Engineer: The target is a DUF3037 domain-containing protein from Bacteroidales. Its site is a patch of helices and neighbouring loops, and the binder is an antibody Fv.

Target: MQGKHLYEYAVIRLVPKVEREEFFNVGVILFSKKANFIKSVCLVNEEKLKLYVSEVDRELVFAHLDVFNKICSGSKDGGPIAQLDVPERFRWLTAVRSSCIQTSRPHAGFSDDLDRTLERLFKELVL

Starting design: VH: QVQLVQSGAEVKKPGASVKVSCKASGYTFTFYLMHWVRQAPGQGLEWMGYIRPKNGNTKYNEKFRGKATMTSDTSASTAYMELSSLRSDDTAVYYCARNIGSGYSMGYWGQGTTVTVSS VL: DIVMTQSPSTLSASVGDRVTITCKASQDIYLFRAWYQQKPGKAPKLLISDGTTLQSGVPSRFSGSGSGTEFTLTISSLQPDDFATYFCQQMTEFPITFGQGTKLEIK

In silico complex, binder last:
Amino acid sequence: MQGKHLYEYAVIRLVPKVEREEFFNVGVILFSKKANFIKSVCLVNEEKLKLYVSEVDRELVFAHLDVFNKICSGSKDGGPIAQLDVPERFRWLTAVRSSCIQTSRPHAGFSDDLDRTLERLFKELVL
Amino acid sequence: QVQLVQSGAEVKKPGASVKVSCKASGYTFTFYLMHWVRQAPGQGLEWMGYIRPKNGNTKYNEKFRGKATMTSDTSASTAYMELSSLRSDDTAVYYCARNIGSGYSMGYWGQGTTVTVSS
Amino acid sequence: DIVMTQSPSTLSASVGDRVTITCKASQDIYLFRAWYQQKPGKAPKLLISDGTTLQSGVPSRFSGSGSGTEFTLTISSLQPDDFATYFCQQMTEFPITFGQGTKLEIK
């Protein structure tokens, strides 16, 4: 058994109103320092989102999620945070903050195929 | 605990140069950016740029490109900022600062180094 | 460059007052903002990062709010230790820029 990578993942959460401490899962972000890997997969359940339209603006949610994904991928139009290196971007994206898009704390694991692990976590935790 | 200790005050004549040091302790020096921020007498804060000690990469505010040169010595856990061709309007307090975690919010600051340029 | 304009430039207040300092950016800065406190002869101290995240050791009477181009620092009940100059910061694009500062003075 060769090539196991230490990774950290976090669940990406939609938080309609921070004060209520309610949320639902909308994605997964996965990071491996040794593999220099960072990637997210997202899907917002529109039926769940409809239940919260009085508390959060749909356009705000997708704007914040778009910024999250630009930072994750290191996109040129993601601003100064997207220009940080991979570990720094992961730490920024998973830090505690008051936003309609947040994450769980990171959880560690080992994988021989980081992309496959990300897709499995997404299926298990989001779908 | 994180500490940033800067070199002492400097008095210089116009046209000279000065090199300010910032000795870091209490953390892994290569894991964070080191920023430099200036504050002219009675004025606000101006971001000058940063250095990434891990690889020596720098980002400068264009206002200070050519005036400031940022370097680091990872074996000494020390960042340096050199100002060249000093003028009287370079008189200021110069701070080194480290980000709090990821990002550009500066959570740890040196005590500041006063550079005075007078004829 | 993103211009950060603070108001007021000087604020006189008494212990126990609720005070609000406003920062207006020349463009949308989202969550990429911070607040600093600076006392005379001292280095700045980070109070709030990444929008509204209160830093460890900062009293809960400090809070940040706002979105888009306008955001605020609020001190809910002013204490003697709070008389200082306050700066906002943006991190939406380089160069990183600060507001010009707001001096909070004893009335």
């Amino acid at each position: 058994m060769q090539g196991k990578h230490l990774y950290e993942y976090a669940v990406i959460r939609l938080v309609p109103k921070v004060e209520r401490e309610e949320f639902f899962n909308v994605g997964v972000i996965l990071f491996s320092k040794k593999a220099n890997f960072i990637k997210s997969v997202c899907l917002v359940n529109e039926e769940k989102l409809k239940l919260y339209v009085s508390e959060v603006d749909r356009e705000l949610v997708f704007a914040h999620l778009d910024v999250f994904n630009k930072i994750c991928s290191g996109s040129k139009d993601g601003g100064p945070i997207a220009q940080l290196d991979v570990p720094e971007r992961f730490r920024w994206l998973t830090a505690v903050r008051s936003s309609c898009i947040q994450t769980s704390r990171p959880h560690a694991g080992f994988s021989d195929d980081l992309d496959r692990t990300l897709e499995r976590l997404f299926k298990e935790l989001v779908l | 605990q994180v500490q940033l200790v800067q070199s002492g005050a400097e008095v210089k004549k116009p046209g000279a140069s000065v090199k300010v040091s910032c000795k870091a302790s209490g953390y892994t020096f290569t894991f964070y950016l080191m920023h430099w921020v200036r504050q002219a007498p009675g004025q606000g804060l101006e971001w000058m740029g940063y250095i990434r000690p891990k690889n020596g990469n720098t980002k400068y505010n264009e206002k200070f490109r050519g005036k400031a040169t940022m370097t680091s010595d990872t074996s000494a856990s020390t960042a340096y900022m050199e100002l060249s061709s000093l003028r009287s309007d370079d008189t200021a307090v110069y701070y080194c600062a480290r980000n709090i975690g990821s990002g550009y919010s500066m959570g740890y600051w040196g005590q500041g180094t006063t550079v005075t340029v007078s004829s | 460059d993103i211009v950060m304009t603070q108001s007021p430039s000087t604020l006189s207040a008494s212990v126990g007052d609720r005070v609000t300092i406003t920062c207006k950016a020349s463009q949308d800065i989202y969550l990429f903002r911070a607040w600093y406190q600076q006392k005379p002869g001292k280095a700045p101290k980070l109070l709030i990062s990444d929008g509204t995240t209160l830093q460890s050791g900062v009293p809960s009477r400090f809070s940040g709010s706002g979105s888009g181009t306008e955001f605020t620092l609020t001190i809910s009940s002013l204490q003697p230790d709070d008389f200082a100059t306050y700066f906002c910061q943006q991190m939406t694009e380089f160069p990183i820029t600060f507001g010009q500062g707001t001096k909070l003075e004893i009335k």

How do they meet?

Analyst: Every structure and binding outcome here is predicted, not measured. Numbering is sequential along each chain, and binder residues are marked heavy or light. Light Phe32 rests on the target's hydrophobic Val67, Ile71, Ile81 and Trp92, while heavy Tyr104 and light Phe94 meet target Pro80. Heavy Arg52 forms salt bridges with target Asp85 and Glu88, and light Asp50 hydrogen-bonds to target Trp92.

Engineer: What does heavy G103N + light F32L do?

Analyst: Predicted affinity is far lower, so the start remains the incumbent, our best so far. Heavy Gly103 grazes target Ile81, Leu84 and Trp92, beside the patch under light Phe32. The mutant has no reliable pose. Asparagine may crowd that spot and leucine may cover less than the ring, but their effects cannot be separated.

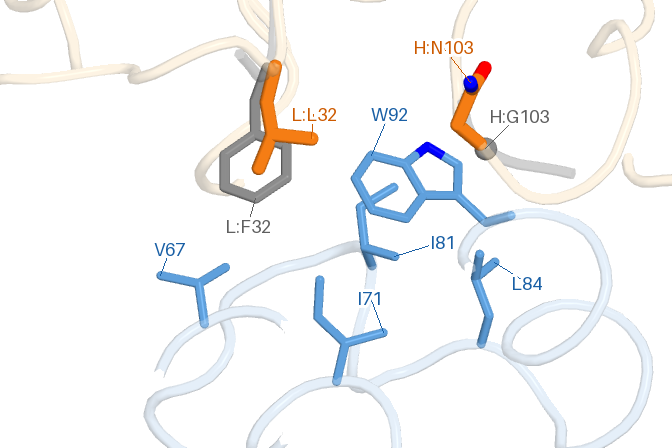
Heavy G103N + light F32L laid onto the earlier pose, with old side chains gray, new ones orange, and target Val67, Ile71, Ile81, Leu84 and Trp92 blue. Each close-up shows one of several predicted models, with close polar atoms joined by dashes; the text goes by what most predictions agree on, which may be fewer bonds.

Engineer: And heavy Y104I, in CDR-H3?

Analyst: It lowers predicted affinity. The tyrosine lies against target Pro80, Ile81 and Leu84 and hydrogen-bonds to the Pro80 backbone. Isoleucine is smaller and has no hydroxyl, but with the mutant's placement uncertain, the cause stays open.

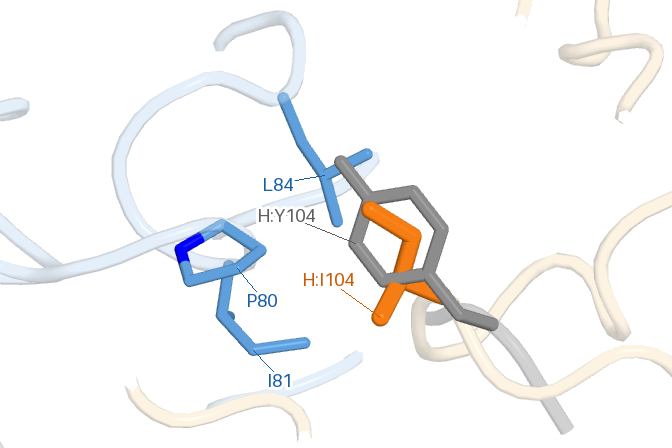
Heavy Y104I with target Pro80, Ile81 and Leu84.

Engineer: What about light F94V, in CDR-L3?

Analyst: Predicted affinity is lower than the start's. The phenylalanine covers target Pro80 and Gln83, and aromatic rings often stack well on proline. Valine may lose that fit, though there is no dependable structure to confirm it.

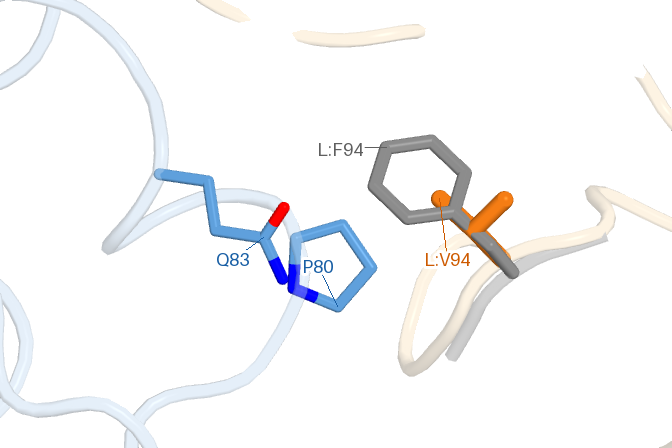
Light F94V laid onto the earlier pose, beside target Pro80 and Gln83.

Engineer: How does light Y30L fare?

Analyst: Predicted affinity is higher, and this mutant becomes the incumbent. The CDR-L1 tyrosine has no consistent target contact, whereas leucine settles against Ala63, His64 and Val67 on a target helix. A compact hydrophobic side chain seems to fit that surface better. Elsewhere, light Asp50 gains a salt bridge with target Arg97, and light Thr52 loses its hydrogen bond to target Ser98.

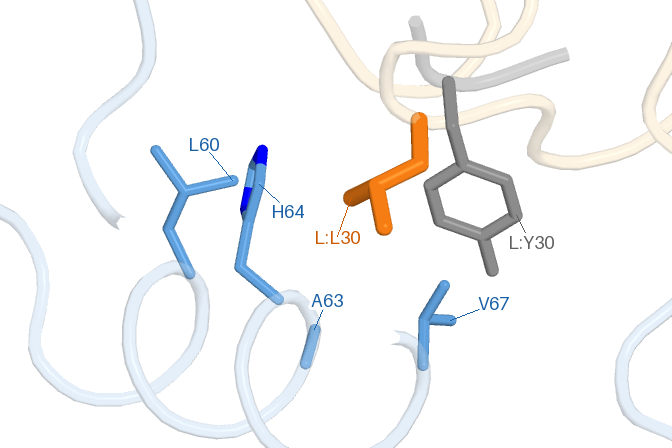
Light Y30L with target Leu60, Ala63, His64 and Val67.

Engineer: On that background, what about heavy Y104I + light F94W?

Analyst: The pair has lower predicted affinity and is dropped. Both original rings touch target Pro80, and one side chain shrinks while the other grows. That may disturb the fit around the proline, but the pose is uncertain and neither mutation can take the blame alone.

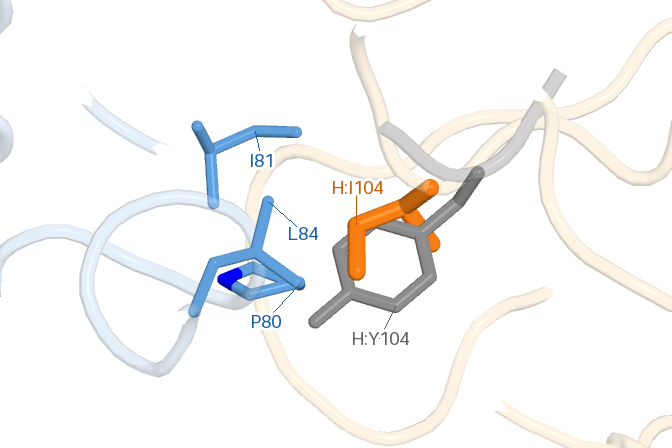
Heavy Y104I from this pair, with target Pro80, Ile81 and Leu84.

Engineer: What happens with heavy G103V alone?

Analyst: Predicted affinity falls far below the incumbent's. Glycine only brushes target Ile81, Leu84 and Trp92, and the valine mutant cannot be placed with confidence. There may be no room for a side chain, or CDR-H3 may need a backbone shape that glycine allows.

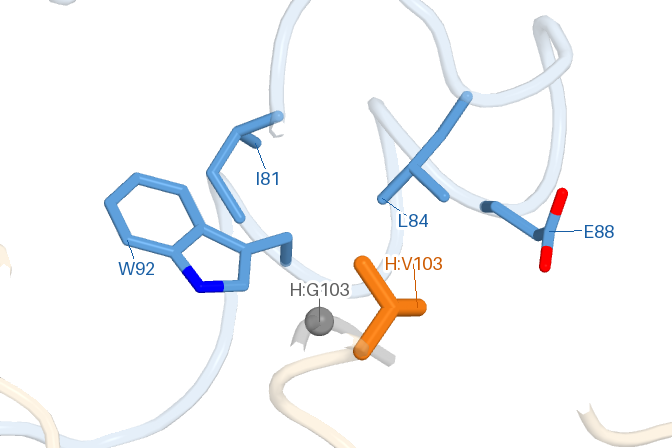
Heavy G103V among target Ile81, Leu84, Glu88 and Trp92.

Engineer: And light M91Y + T92R, in CDR-L3?

Analyst: Predicted affinity is far higher, so both join the incumbent. Light Tyr91 skims target Pro80, just as methionine does. Light Thr92 has only faint contact with target Gly79 and Pro80, but arginine hydrogen-bonds to the backbone of target Asp77. Heavy Ser102 also trades its packing against target Arg91 and Trp92 for a hydrogen bond to the Trp92 backbone. Arginine's reach to the target loop is a plausible benefit, though either mutation could contribute.

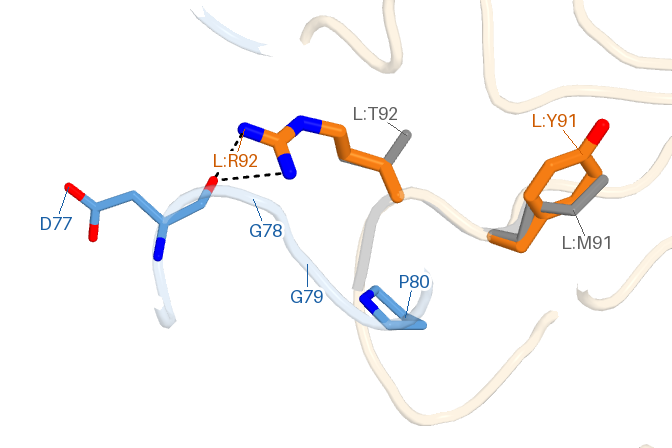
Light M91Y + T92R beside target Asp77, Gly78, Gly79 and Pro80.

Engineer: What does heavy G103I give?

Analyst: Much lower predicted affinity. A bulky, branched side chain replaces glycine next to target Ile81, Leu84 and Trp92, and no trustworthy pose emerges. As with valine, space or backbone shape probably matters more than matching the hydrophobic surroundings.

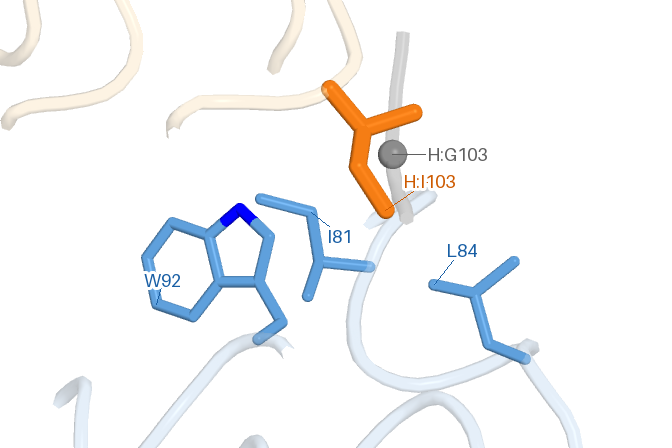
Heavy G103I with target Ile81, Leu84 and Trp92.

Engineer: How about light E93V?

Analyst: This mutant is lower in predicted affinity. Glutamate and valine both just graze target Pro80, but neighbouring light Arg92 loses its hydrogen bond to target Asp77. The glutamate may help indirectly, by keeping the arginine or its loop in position.

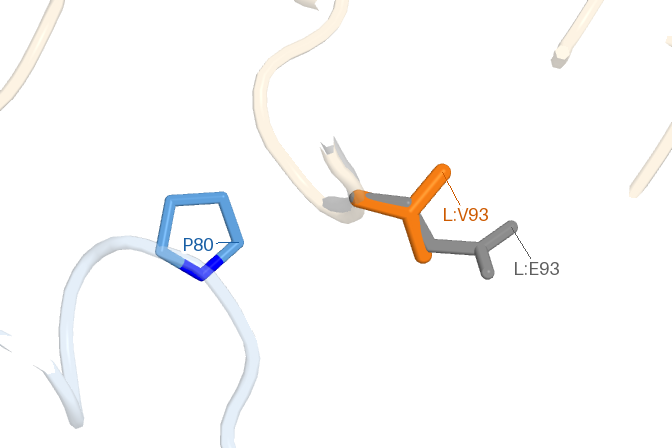
Light E93V beside target Pro80.

Engineer: And light Y91N?

Analyst: Predicted affinity drops, so tyrosine stays. Either residue makes only marginal contact with target Pro80, and the contacts do not explain the difference.

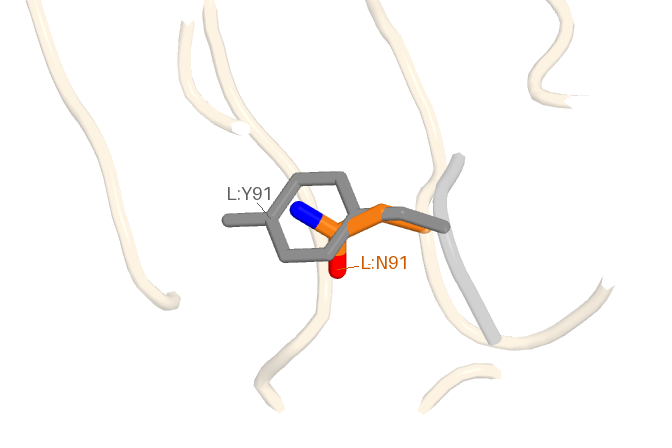
Light Y91N, with no target residue near enough to draw.

Engineer: What does heavy Y104I do on the present incumbent?

Analyst: Here predicted affinity is higher, and the mutation is kept. Isoleucine still lies against target Pro80 and Ile81, giving up the Leu84 contact and the bond to the Pro80 backbone. Light Asp50 regains a hydrogen bond to target Trp92, heavy Ser102 loses its bonds to the backbone of target Glu88 and Trp92, and light Leu31 leaves target His64.

Those changes do not obviously add up to a gain. Since the same mutation lowers predicted affinity in the starting design, its effect appears to depend on the light-chain mutations now present.

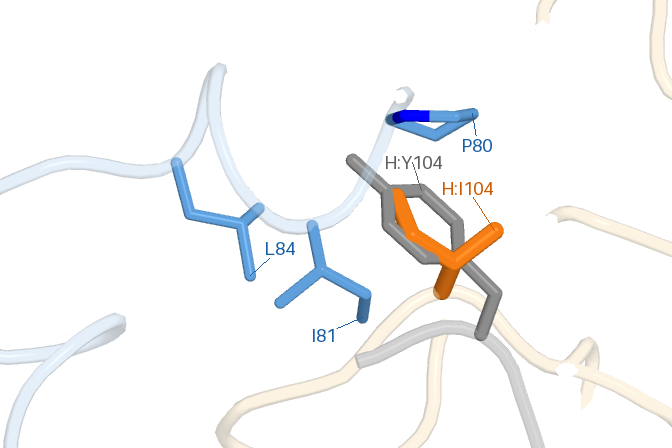
Heavy Y104I alongside target Pro80, Ile81 and Leu84.

Engineer: What about heavy R52K, in CDR-H2?

Analyst: Lysine gives lower predicted affinity. It keeps the salt bridge with target Asp85 and adds a hydrogen bond to the backbone of target Gln83, but loses target Glu88. Light Arg92 also loses its bond to target Asp77. Arginine's broad charged group seems better suited to spanning both carboxylates.

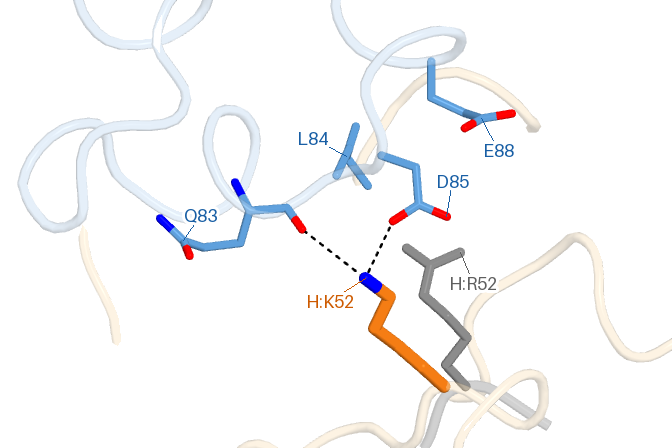
Heavy R52K with target Gln83, Leu84, Asp85 and Glu88.

Engineer: How does light L31Y + F94I compare?

Analyst: Its predicted affinity is far lower. In the incumbent, light Leu31 leans on target Trp92, and light Phe94 on target Pro80 and Gln83. The mutant's pose is unresolved, so crowding by tyrosine, loss of the phenylalanine ring, or both could be responsible.

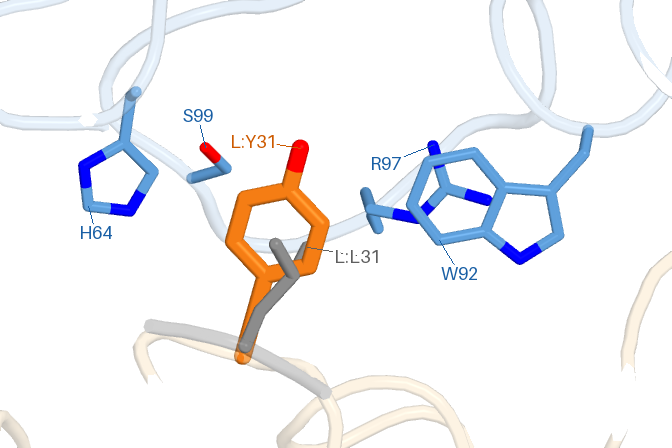
Light L31Y from this pair, with target His64, Trp92, Arg97 and Ser99.

Engineer: And heavy S102P + light I96V?

Analyst: Predicted affinity is about the same, and the incumbent stands. Heavy Ser102 touches target Glu88, while proline also reaches target Arg91 and Trp92. Light Val96 loses isoleucine's faint contact with target Pro80, and light Tyr91 picks up target Ile81. These changes may offset one another, or each may matter little.

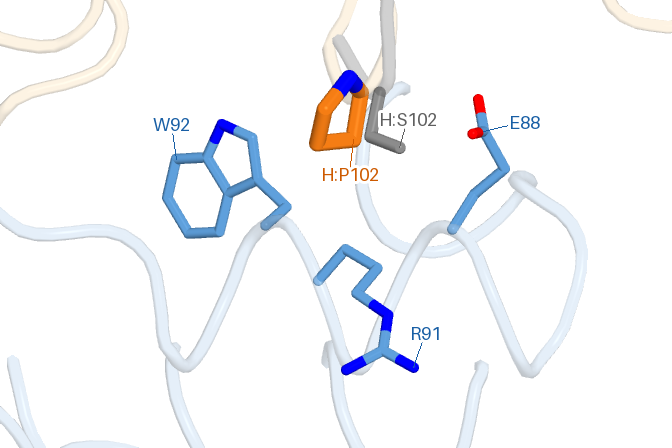
Heavy S102P from this pair, with target Glu88, Arg91 and Trp92.

Engineer: What comes of light F94Q?

Analyst: A large fall in predicted affinity. A flexible polar side chain replaces the ring over target Pro80 and Gln83, leaving no convincing pose. Together with the valine result, this suggests that both hydrophobicity and a broad, flat shape matter here.

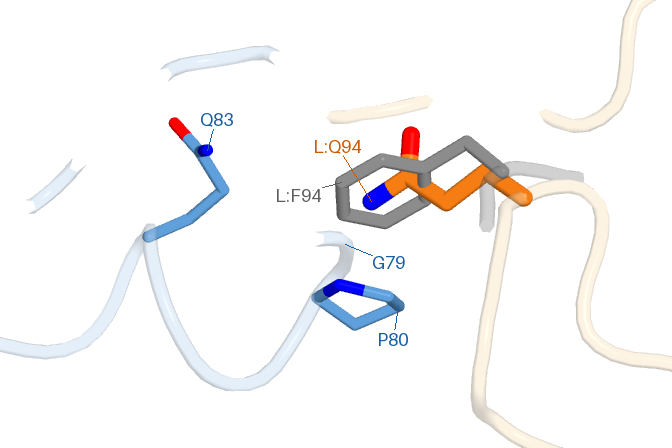
Light F94Q near target Gly79, Pro80 and Gln83.

Engineer: What about heavy L33K, in CDR-H1?

Analyst: Predicted affinity comes out lower. Leucine hardly reaches target Leu84, whereas lysine presses against it and forms a salt bridge with target Glu88. Light Leu31 also regains target His64, and light Thr53 hydrogen-bonds to the backbone of target Ser98. The added contacts do not explain the decline, though partly burying a charge may cost more than the bridge returns.

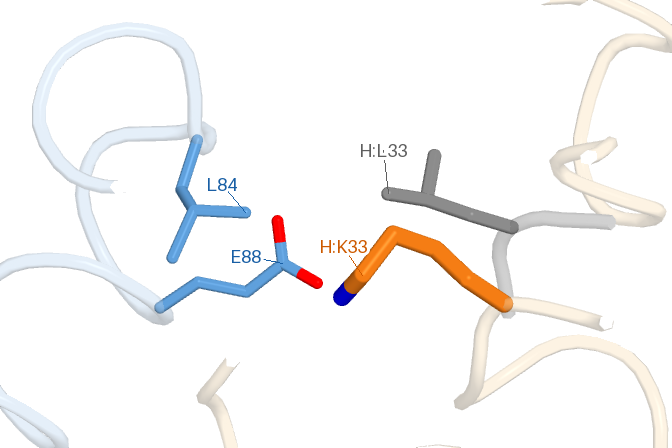
Heavy L33K with target Leu84 and Glu88.

Engineer: And light L31I?

Analyst: Predicted affinity is essentially unchanged, so leucine stays. Both isomers sit against target Trp92, and heavy Ser102 gains a hydrogen bond to target Arg91 with no evident benefit. Either aliphatic shape seems acceptable.

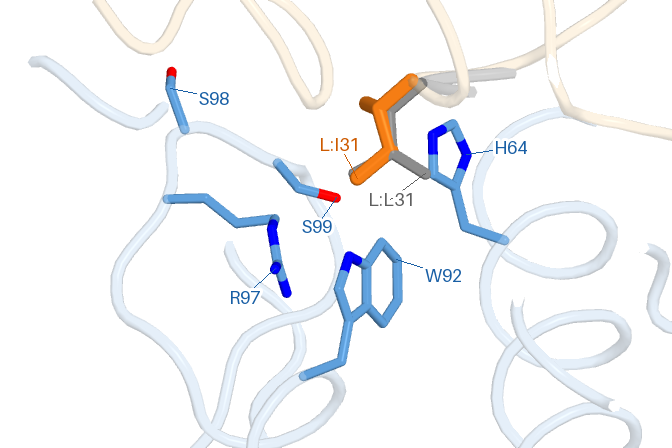
Light L31I with target His64, Trp92, Arg97, Ser98 and Ser99.

Engineer: Which design is best overall?

Analyst: The one carrying heavy Y104I and light Y30L + M91Y + T92R. Its predicted affinity is far higher than the start's, and its interface is modelled with confidence.

Final design: VH: QVQLVQSGAEVKKPGASVKVSCKASGYTFTFYLMHWVRQAPGQGLEWMGYIRPKNGNTKYNEKFRGKATMTSDTSASTAYMELSSLRSDDTAVYYCARNIGSGISMGYWGQGTTVTVSS VL: DIVMTQSPSTLSASVGDRVTITCKASQDILLFRAWYQQKPGKAPKLLISDGTTLQSGVPSRFSGSGSGTEFTLTISSLQPDDFATYFCQQYREFPITFGQGTKLEIK

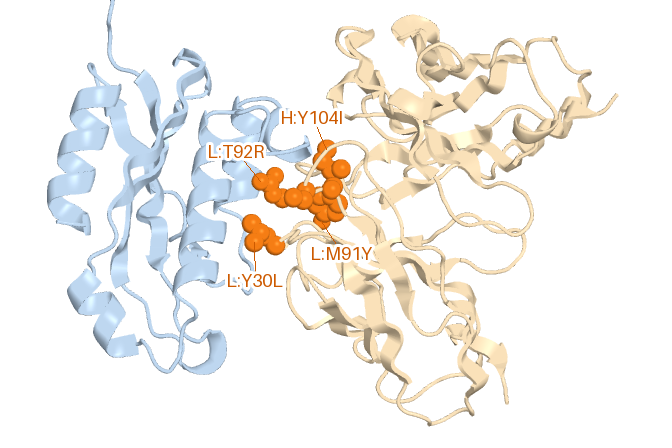
The whole final complex, with the target pale blue, the binder pale orange and side chains that differ from the start as orange spheres.

Engineer: So what does this target want from a binder?

Analyst: The predictions favor a hydrophobic centre with polar contacts around it. Light Leu30 fits the target helix at Ala63, His64 and Val67, and leucine or isoleucine at light 31 meets target Trp92. Light Phe32 covers target Val67, Ile71, Ile81 and Trp92, though no mutant tests it alone. Target Pro80 is best served by phenylalanine at light 94, with isoleucine at heavy 104 favored over tyrosine only alongside the final light chain.

Among polar contacts, the predictions favor arginine at heavy 52 for target Asp85 and Glu88. The best design also pairs light Asp50 with target Trp92 and Arg97, and light Arg92 with the backbone of target Asp77, despite the like charge of target Lys70 nearby. Light Tyr91 and Glu93 are worth keeping although they scarcely touch the target.

The predictions argue against branched side chains in place of heavy Gly103, valine or glutamine at light 94, and lysine at heavy 33 or 52, even where it makes new contacts.